Engineer: The target is thioredoxin from Saganbacteria: MHNYQSTKGISDLSVALKSGRPVVVKLGADWCPPCRQMKPILTELKQELDGKAVILDLDIEKNRDLAKQFKVTLIPTTIFYDKSGKVKSVKVGFLSKQQIKRELGL

The starting binder is a nanobody: DVQLQESGGGLVQAGGSLRLSCAASGSIFFFYAMGWWRQAPGKEREFVARIDFAGSTKLADSVKGRFTISIDSAENTLALQMNRLKPEDTAVYYCFARSRNKYWGQGTQVTVSS

In silico complex, binder last:
Amino acid sequence: MHNYQSTKGISDLSVALKSGRPVVVKLGADWCPPCRQMKPILTELKQELDGKAVILDLDIEKNRDLAKQFKVTLIPTTIFYDKSGKVKSVKVGFLSKQQIKRELGL
Amino acid sequence: DVQLQESGGGLVQAGGSLRLSCAASGSIFFFYAMGWWRQAPGKEREFVARIDFAGSTKLADSVKGRFTISIDSAENTLALQMNRLKPEDTAVYYCFARSRNKYWGQGTQVTVSS
Repeated sequence: MHNYQSTKGISDLSVALKSGRPVVVKLGADWCPPCRQMKPILTELKQELDGKAVILDLDIEKNRDLAKQFKVTLIPTTIFYDKSGKVKSVKVGFLSKQQIKRELGL
Repeated sequence: DVQLQESGGGLVQAGGSLRLSCAASGSIFFFYAMGWWRQAPGKEREFVARIDFAGSTKLADSVKGRFTISIDSAENTLALQMNRLKPEDTAVYYCFARSRNKYWGQGTQVTVSS
């Protein structure tokens, strides 16, 4: 029996980075049109990738520590962490479902 | 709040090149688009170039092939490389950024002499 743990309910980055799964963090804002366009994509990916990856859609104004850490000025910005919690890549701008899955190696 | 400051303008002979820069400063700020507009004497401000949310660029037809827009996210600067300049490119060039509000720089003069 394989160990399966749902990842779609994880919303805390520190918990996500200890999940043993890749983590995708999108930093955006509701007043940002391309950020809003990504919302349904991320909602779908949370379901599709349950147990395989953690997907976090974070408000950048409520996560200024991350904005400062990655020197984010352009939104949306998406940060990809590997299974060990290390940063794999950072992508600026709108990402499609396929682009996100490709970055995850899926 | 947020301030945009252009630099790199000046006088250049036709056929020459200039590189404009736009730096953003102030409190923590977030943009989903940045670009350049220009205004010649007696004319309305017109679009020149934009980088927006897919990382794609768009250039006005009049400058396509001659101008290149880029962004240095490490330095938080927007650049406009202007090659093969013509007298009709003479204008004040304004940096533009879009956040909750629209932000404009003060402008930098570009003068192309024949």

How does it sit, numbering each chain sequentially?

Analyst: All structures and outcomes here are computed predictions, not measurements. In CDR1, Phe30 lies against target Ile60, Glu61, Ala67, Val72 and Ile75, while Tyr32 covers target Trp31, Cys32, Pro33, Pro34 and Ile75. Binder Phe31 and CDR2's Phe53 form backbone hydrogen bonds with target loops. In CDR3, Ser99 and Arg100 meet target Trp31, and the arginine forms a salt bridge with target Glu61.

Engineer: The first trial is Phe29→Arg/Tyr32→Asp, replacing rings that touch target Thr73 and the Trp31–Pro34 stretch, respectively. What happens?

Analyst: It ranks lower. Both new residues only graze the target. Charged groups probably replace the rings' packing poorly, though neither change is isolated.

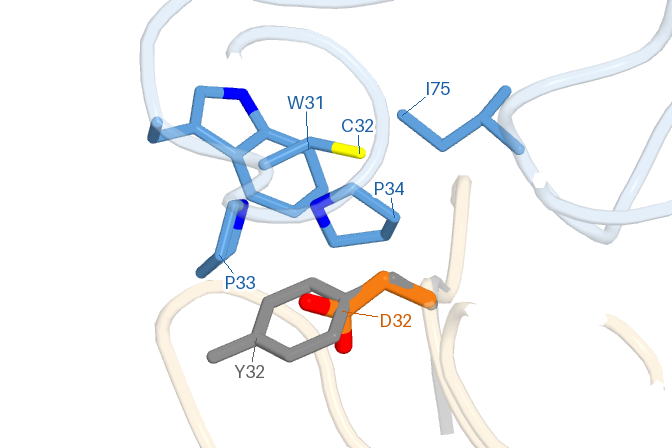
Tyr32→Asp near target Trp31–Pro34 and Ile75, with the old side chain gray, the new one orange and target residues blue. Dashes in these pictures mark polar contacts in a single prediction; some don't hold up in repeat predictions, and the text doesn't count them.

Engineer: What about Phe30→Leu, in the pocket between target Ile60, Ala67, Val72 and Ile75?

Analyst: That ranks lower than the baseline. Leucine keeps only target Ile60, suggesting that it is hydrophobic enough but too small to span the pocket.

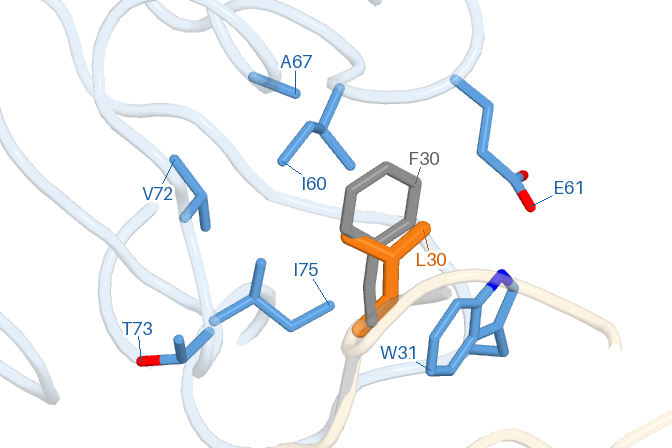
Phe30→Leu among target Ile60, Ala67, Val72 and Ile75.

Engineer: Ser99→Pro/Arg100→Gly changes both CDR3 residues on target Trp31. How does it fare?

Analyst: It ranks far lower, with no reliable placement. Glycine cannot make the salt bridge, and proline may distort the loop.

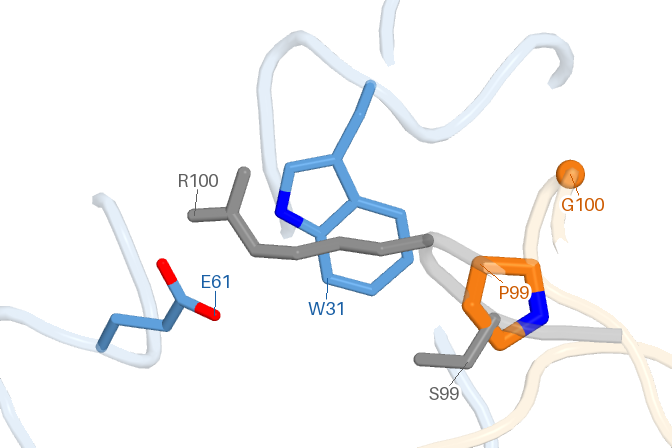
Ser99→Pro/Arg100→Gly overlaid on the earlier pose, by target Trp31 and Glu61.

Engineer: And Ala54→Tyr, where the CDR2 alanine just brushes target Phe94?

Analyst: The ranking is far lower, and the binding mode is uncertain. Tyrosine may be hard to accommodate, but there are no dependable contacts to show why.

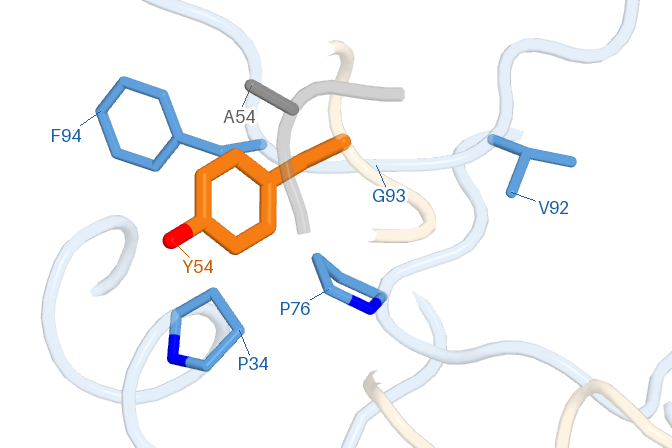
Ala54→Tyr overlaid on the earlier pose, near target Pro34, Pro76 and Phe94.

Engineer: Phe30→Leu/Tyr32→Gly replaces the rings on target Ile60 and Trp31. What follows?

Analyst: It ranks far lower and finds no clear pose. Leucine alone costs less, so removing the Tyr32 side chain probably adds to the damage.

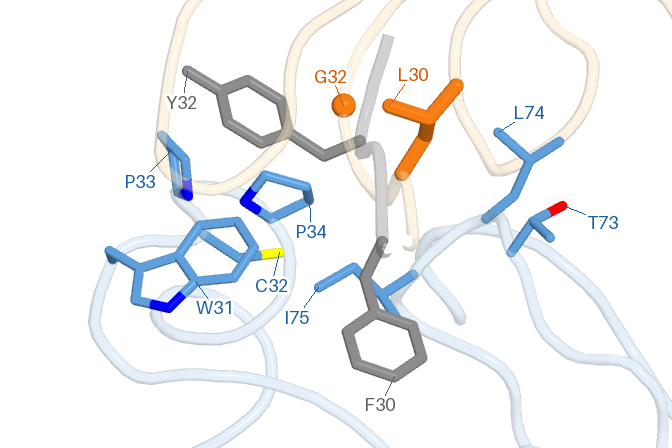
Phe30→Leu/Tyr32→Gly overlaid on the earlier pose, beside target Trp31–Pro34 and Thr73–Ile75.

Engineer: What does Tyr32→Val do, where the ring covers target Trp31–Pro34 and Ile75?

Analyst: This variant ranks far lower. Valine reaches only target Cys32, and binder Asn76 stops packing against target Thr73. A short, branched side chain apparently cannot replace a broad aromatic face against tryptophan and prolines.

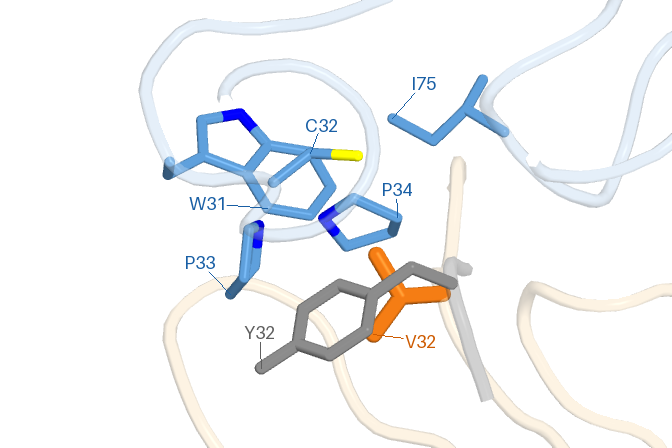
Tyr32→Val beside target Trp31–Pro34 and Ile75.

Engineer: Next is Phe30→Tyr/Arg100→Met, at the target's Ile60 pocket and its Trp31 and Glu61 pair.

Analyst: Together they rank far lower. Tyr30 keeps the pocket contacts except target Val72. Met100 still lies on target Trp31 but has no charge to pair with Glu61. That is a plausible cost, though this trial cannot separate the changes.

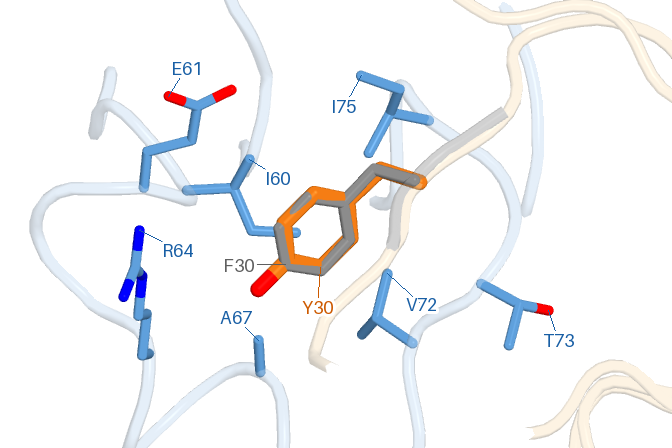
Phe30→Tyr among target Ile60, Glu61, Ala67 and Val72.

Engineer: How about Tyr32→Asp/Phe53→Trp? The old residues cover target Trp31–Pro34 and bond to target Phe94's backbone, respectively.

Analyst: It comes out far lower, without a trustworthy pose. Aspartate probably suits that nonpolar patch poorly, and tryptophan's own effect is unknown.

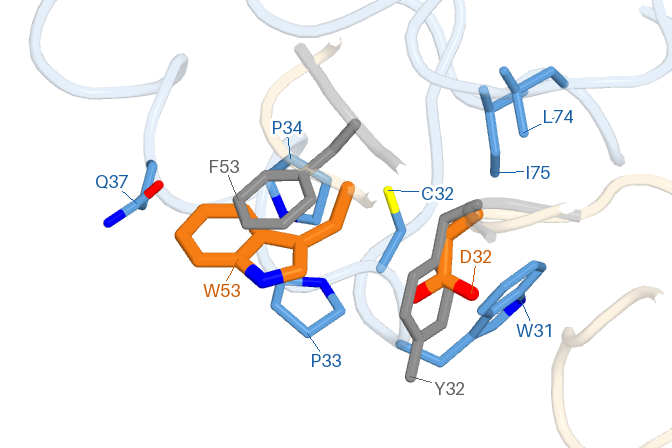
Tyr32→Asp/Phe53→Trp near target Trp31–Pro34, Gln37 and Leu74.

Engineer: And Arg100→Trp alone, where arginine meets target Trp31 and Glu61?

Analyst: It ranks far lower, and the complex is poorly defined. A large ring seems no substitute for arginine's combination of packing and positive charge. The starting design is still the baseline.

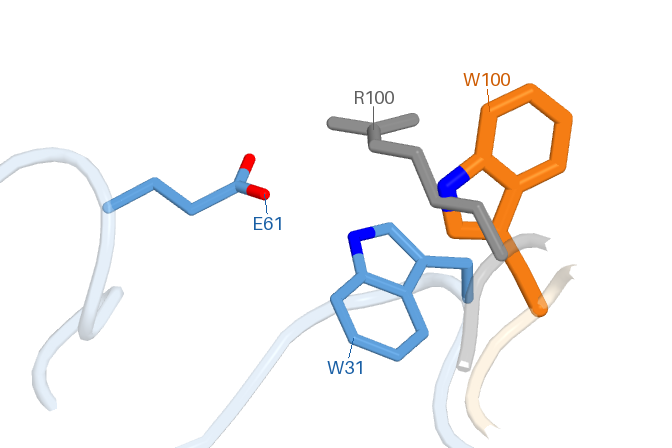
Arg100→Trp overlaid on the earlier pose, by target Trp31 and Glu61.

Engineer: Phe53→Leu/Ala54→Phe changes the CDR2 residues next to target Phe94. Where does that land?

Analyst: It ranks higher and becomes the baseline. Leu53 keeps the backbone bond and nestles against target Leu74, Ile75 and Val92, while Phe54 reaches target Pro33, Pro34 and Gln37. Binder Ser73 gains contact with target Val92, though binder Asn76 loses its packing on Thr73. Wider nonpolar coverage is the likely benefit, with credit going to the pair.

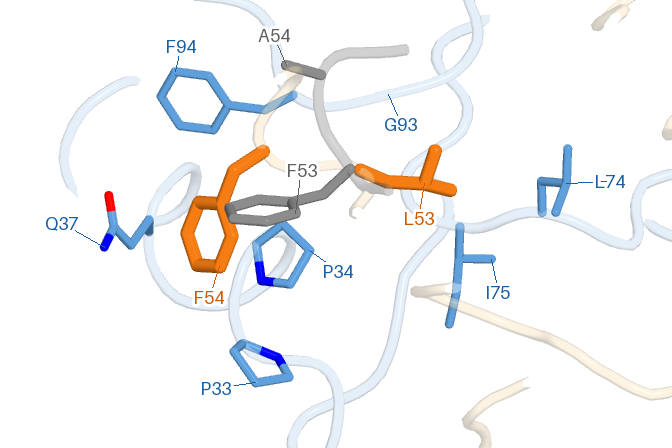
Phe53→Leu/Ala54→Phe among target Pro33, Pro34, Gln37, Leu74 and Phe94.

Engineer: What of Phe31→Lys/Ser99→Leu? The phenylalanine's backbone bonds to target Thr73 and Ile75, and the serine touches target Trp31.

Analyst: That ranks far lower, with no settled placement. Lysine might disturb the backbone pairing, or leucine might crowd the target's tryptophan.

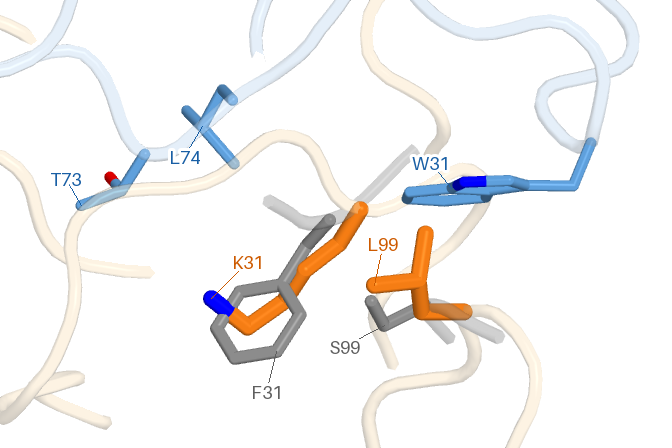
Phe31→Lys/Ser99→Leu overlaid on the earlier pose, near target Trp31, Thr73 and Leu74.

Engineer: And Ser99→Tyr/Arg100→Gly, at the contacts with target Trp31 and Glu61?

Analyst: The pair ranks far lower and gives no convincing pose. Losing arginine is again a likely cause, although tyrosine's bulk may contribute.

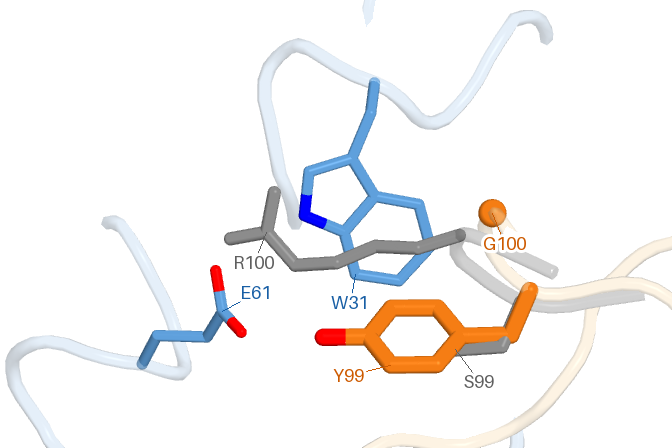
Ser99→Tyr/Arg100→Gly overlaid on the earlier pose, by target Trp31 and Glu61.

Engineer: Ser99→Gly changes just the serine against target Trp31. What is the result?

Analyst: It ranks higher and is carried forward. Gly99 hardly meets the tryptophan, while binder Asn76 regains its packing on target Thr73. Glycine's small size or flexibility may let the surrounding interface settle better.

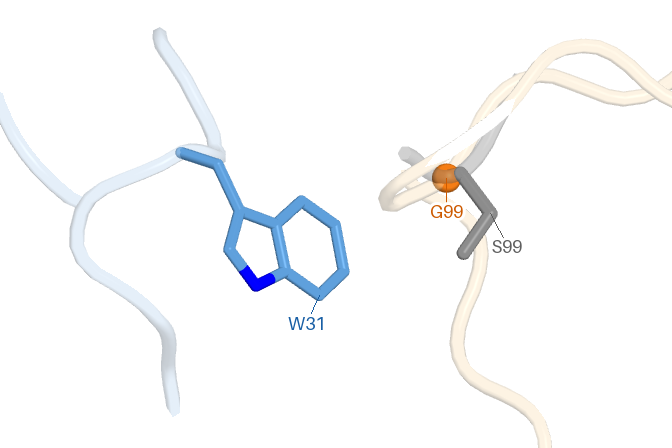
Ser99→Gly beside target Trp31.

Engineer: Phe30→Leu/Phe54→Leu swaps the rings in the target's Ile60 pocket and on its Pro33, Pro34 and Gln37. How does it compare?

Analyst: Lower than the baseline. Leu30 touches target Trp31, Ile60 and Ile75 but loses Glu61, Ala67 and Val72. Leu54 trades target Pro33 for Phe94. An underfilled pocket would agree with the result for Phe30→Leu alone.

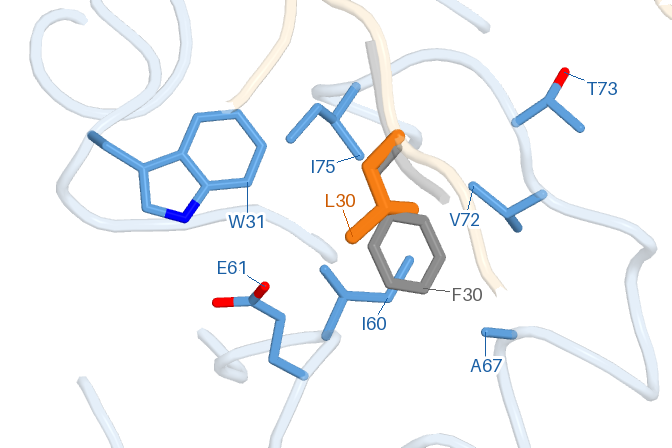
Phe30→Leu near target Trp31, Ile60, Ala67 and Ile75.

Engineer: What about Phe30→Trp, in that same pocket?

Analyst: It ranks about level, so the baseline stays. Tryptophan keeps the pocket contacts, adds target Thr73 and hydrogen-bonds to target Val72's backbone. The pocket seems to tolerate a larger ring, but the contacts don't explain why there is no gain.

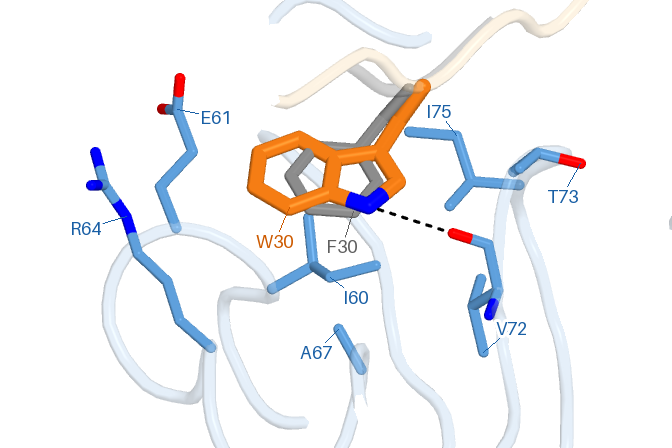
Phe30→Trp among target Ile60, Val72, Thr73 and Ile75.

Engineer: Ile28→Asn/Phe30→Tyr alters the residue on target Arg64 along with the pocket ring. How does it do?

Analyst: This ranks higher, giving a new baseline. Asn28 stays against target Arg64, and Tyr30 contacts target Ile60, Glu61, Ala67 and Ile75. More polar groups may suit the pocket's charged rim, but either change could be responsible. Tyrosine's presence here also points toward Arg100→Met as the problem in their earlier pairing.

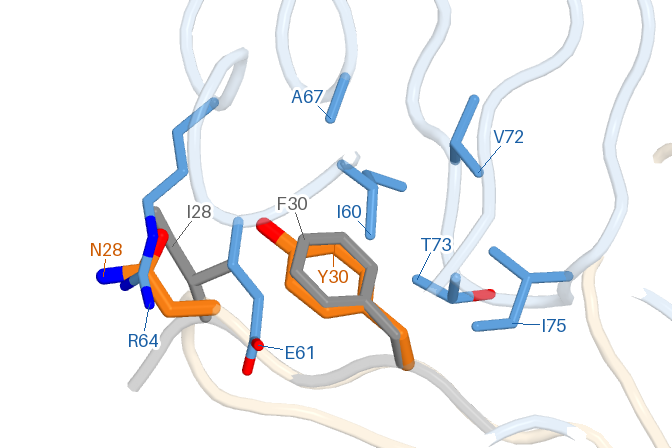
Ile28→Asn/Phe30→Tyr near target Ile60, Glu61, Arg64 and Ala67.

Engineer: And Tyr30→Leu/Gly99→Tyr, changing that pocket residue and the glycine skimming target Trp31?

Analyst: It ranks far lower, and its position on the target is unclear. Leucine probably underfills the pocket, while tyrosine may crowd CDR3.

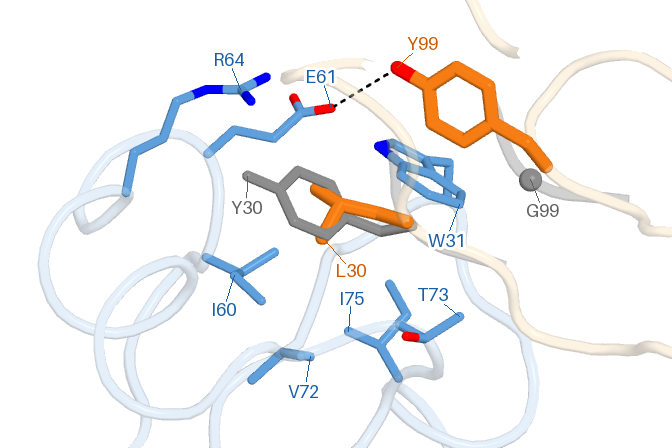
Tyr30→Leu/Gly99→Tyr near target Trp31, Ile60, Glu61 and Ile75.

Engineer: Phe54→Tyr adds a hydroxyl to the ring on target Pro33, Pro34 and Gln37. What happens?

Analyst: The design ranks lower. Tyr54 keeps those contacts, and binder Met34 and Leu53 gain packing against target Leu74, but binder Asn76 loses its hydrogen bond to target Thr73. The hydroxyl may shift the fit or be costly to bury, which would also fit Ala54→Tyr.

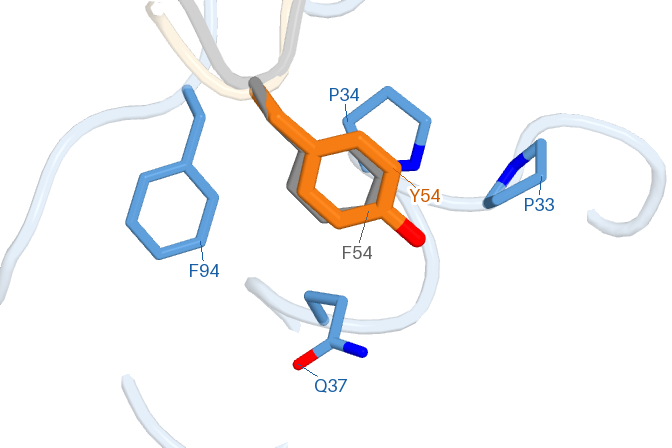
Phe54→Tyr beside target Pro33, Pro34, Gln37 and Phe94.

Engineer: Which design is best overall?

Analyst: The one carrying Ile28→Asn/Phe30→Tyr/Phe53→Leu/Ala54→Phe/Ser99→Gly. It ranks far higher than the start, with a confidently predicted interface.

Its sequence is: DVQLQESGGGLVQAGGSLRLSCAASGSNFYFYAMGWWRQAPGKEREFVARIDLFGSTKLADSVKGRFTISIDSAENTLALQMNRLKPEDTAVYYCFARGRNKYWGQGTQVTVSS

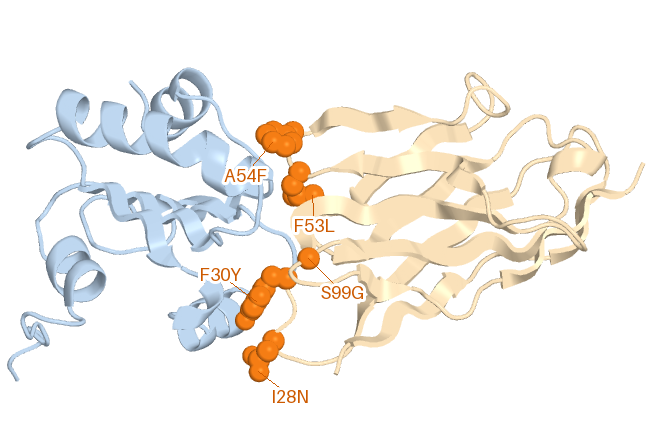
The final complex, with the target pale blue, the binder pale orange and side chains that differ from the start as orange spheres.

Engineer: So what does this target want from a binder?

Analyst: The predictions favor an aromatic ring at binder position 30 for the target's Ile60 pocket, best as tyrosine paired with Asn28, and Tyr32 across target Trp31–Pro34. They favor binder Leu53 with Phe54, extending nonpolar contact to target Val92 and the prolines. In CDR3 they prefer a tiny residue at 99 and arginine at 100, which links target Trp31 and Glu61. The best design also keeps the backbone hydrogen bonds from binder positions 31 and 53, and binder Asn76's bond to target Thr73.

They argue against leucine at 30, small or acidic residues at 32, tyrosine at 54 and replacing Arg100. Bulk at 99 also looks unfavorable, though it only appears alongside other changes.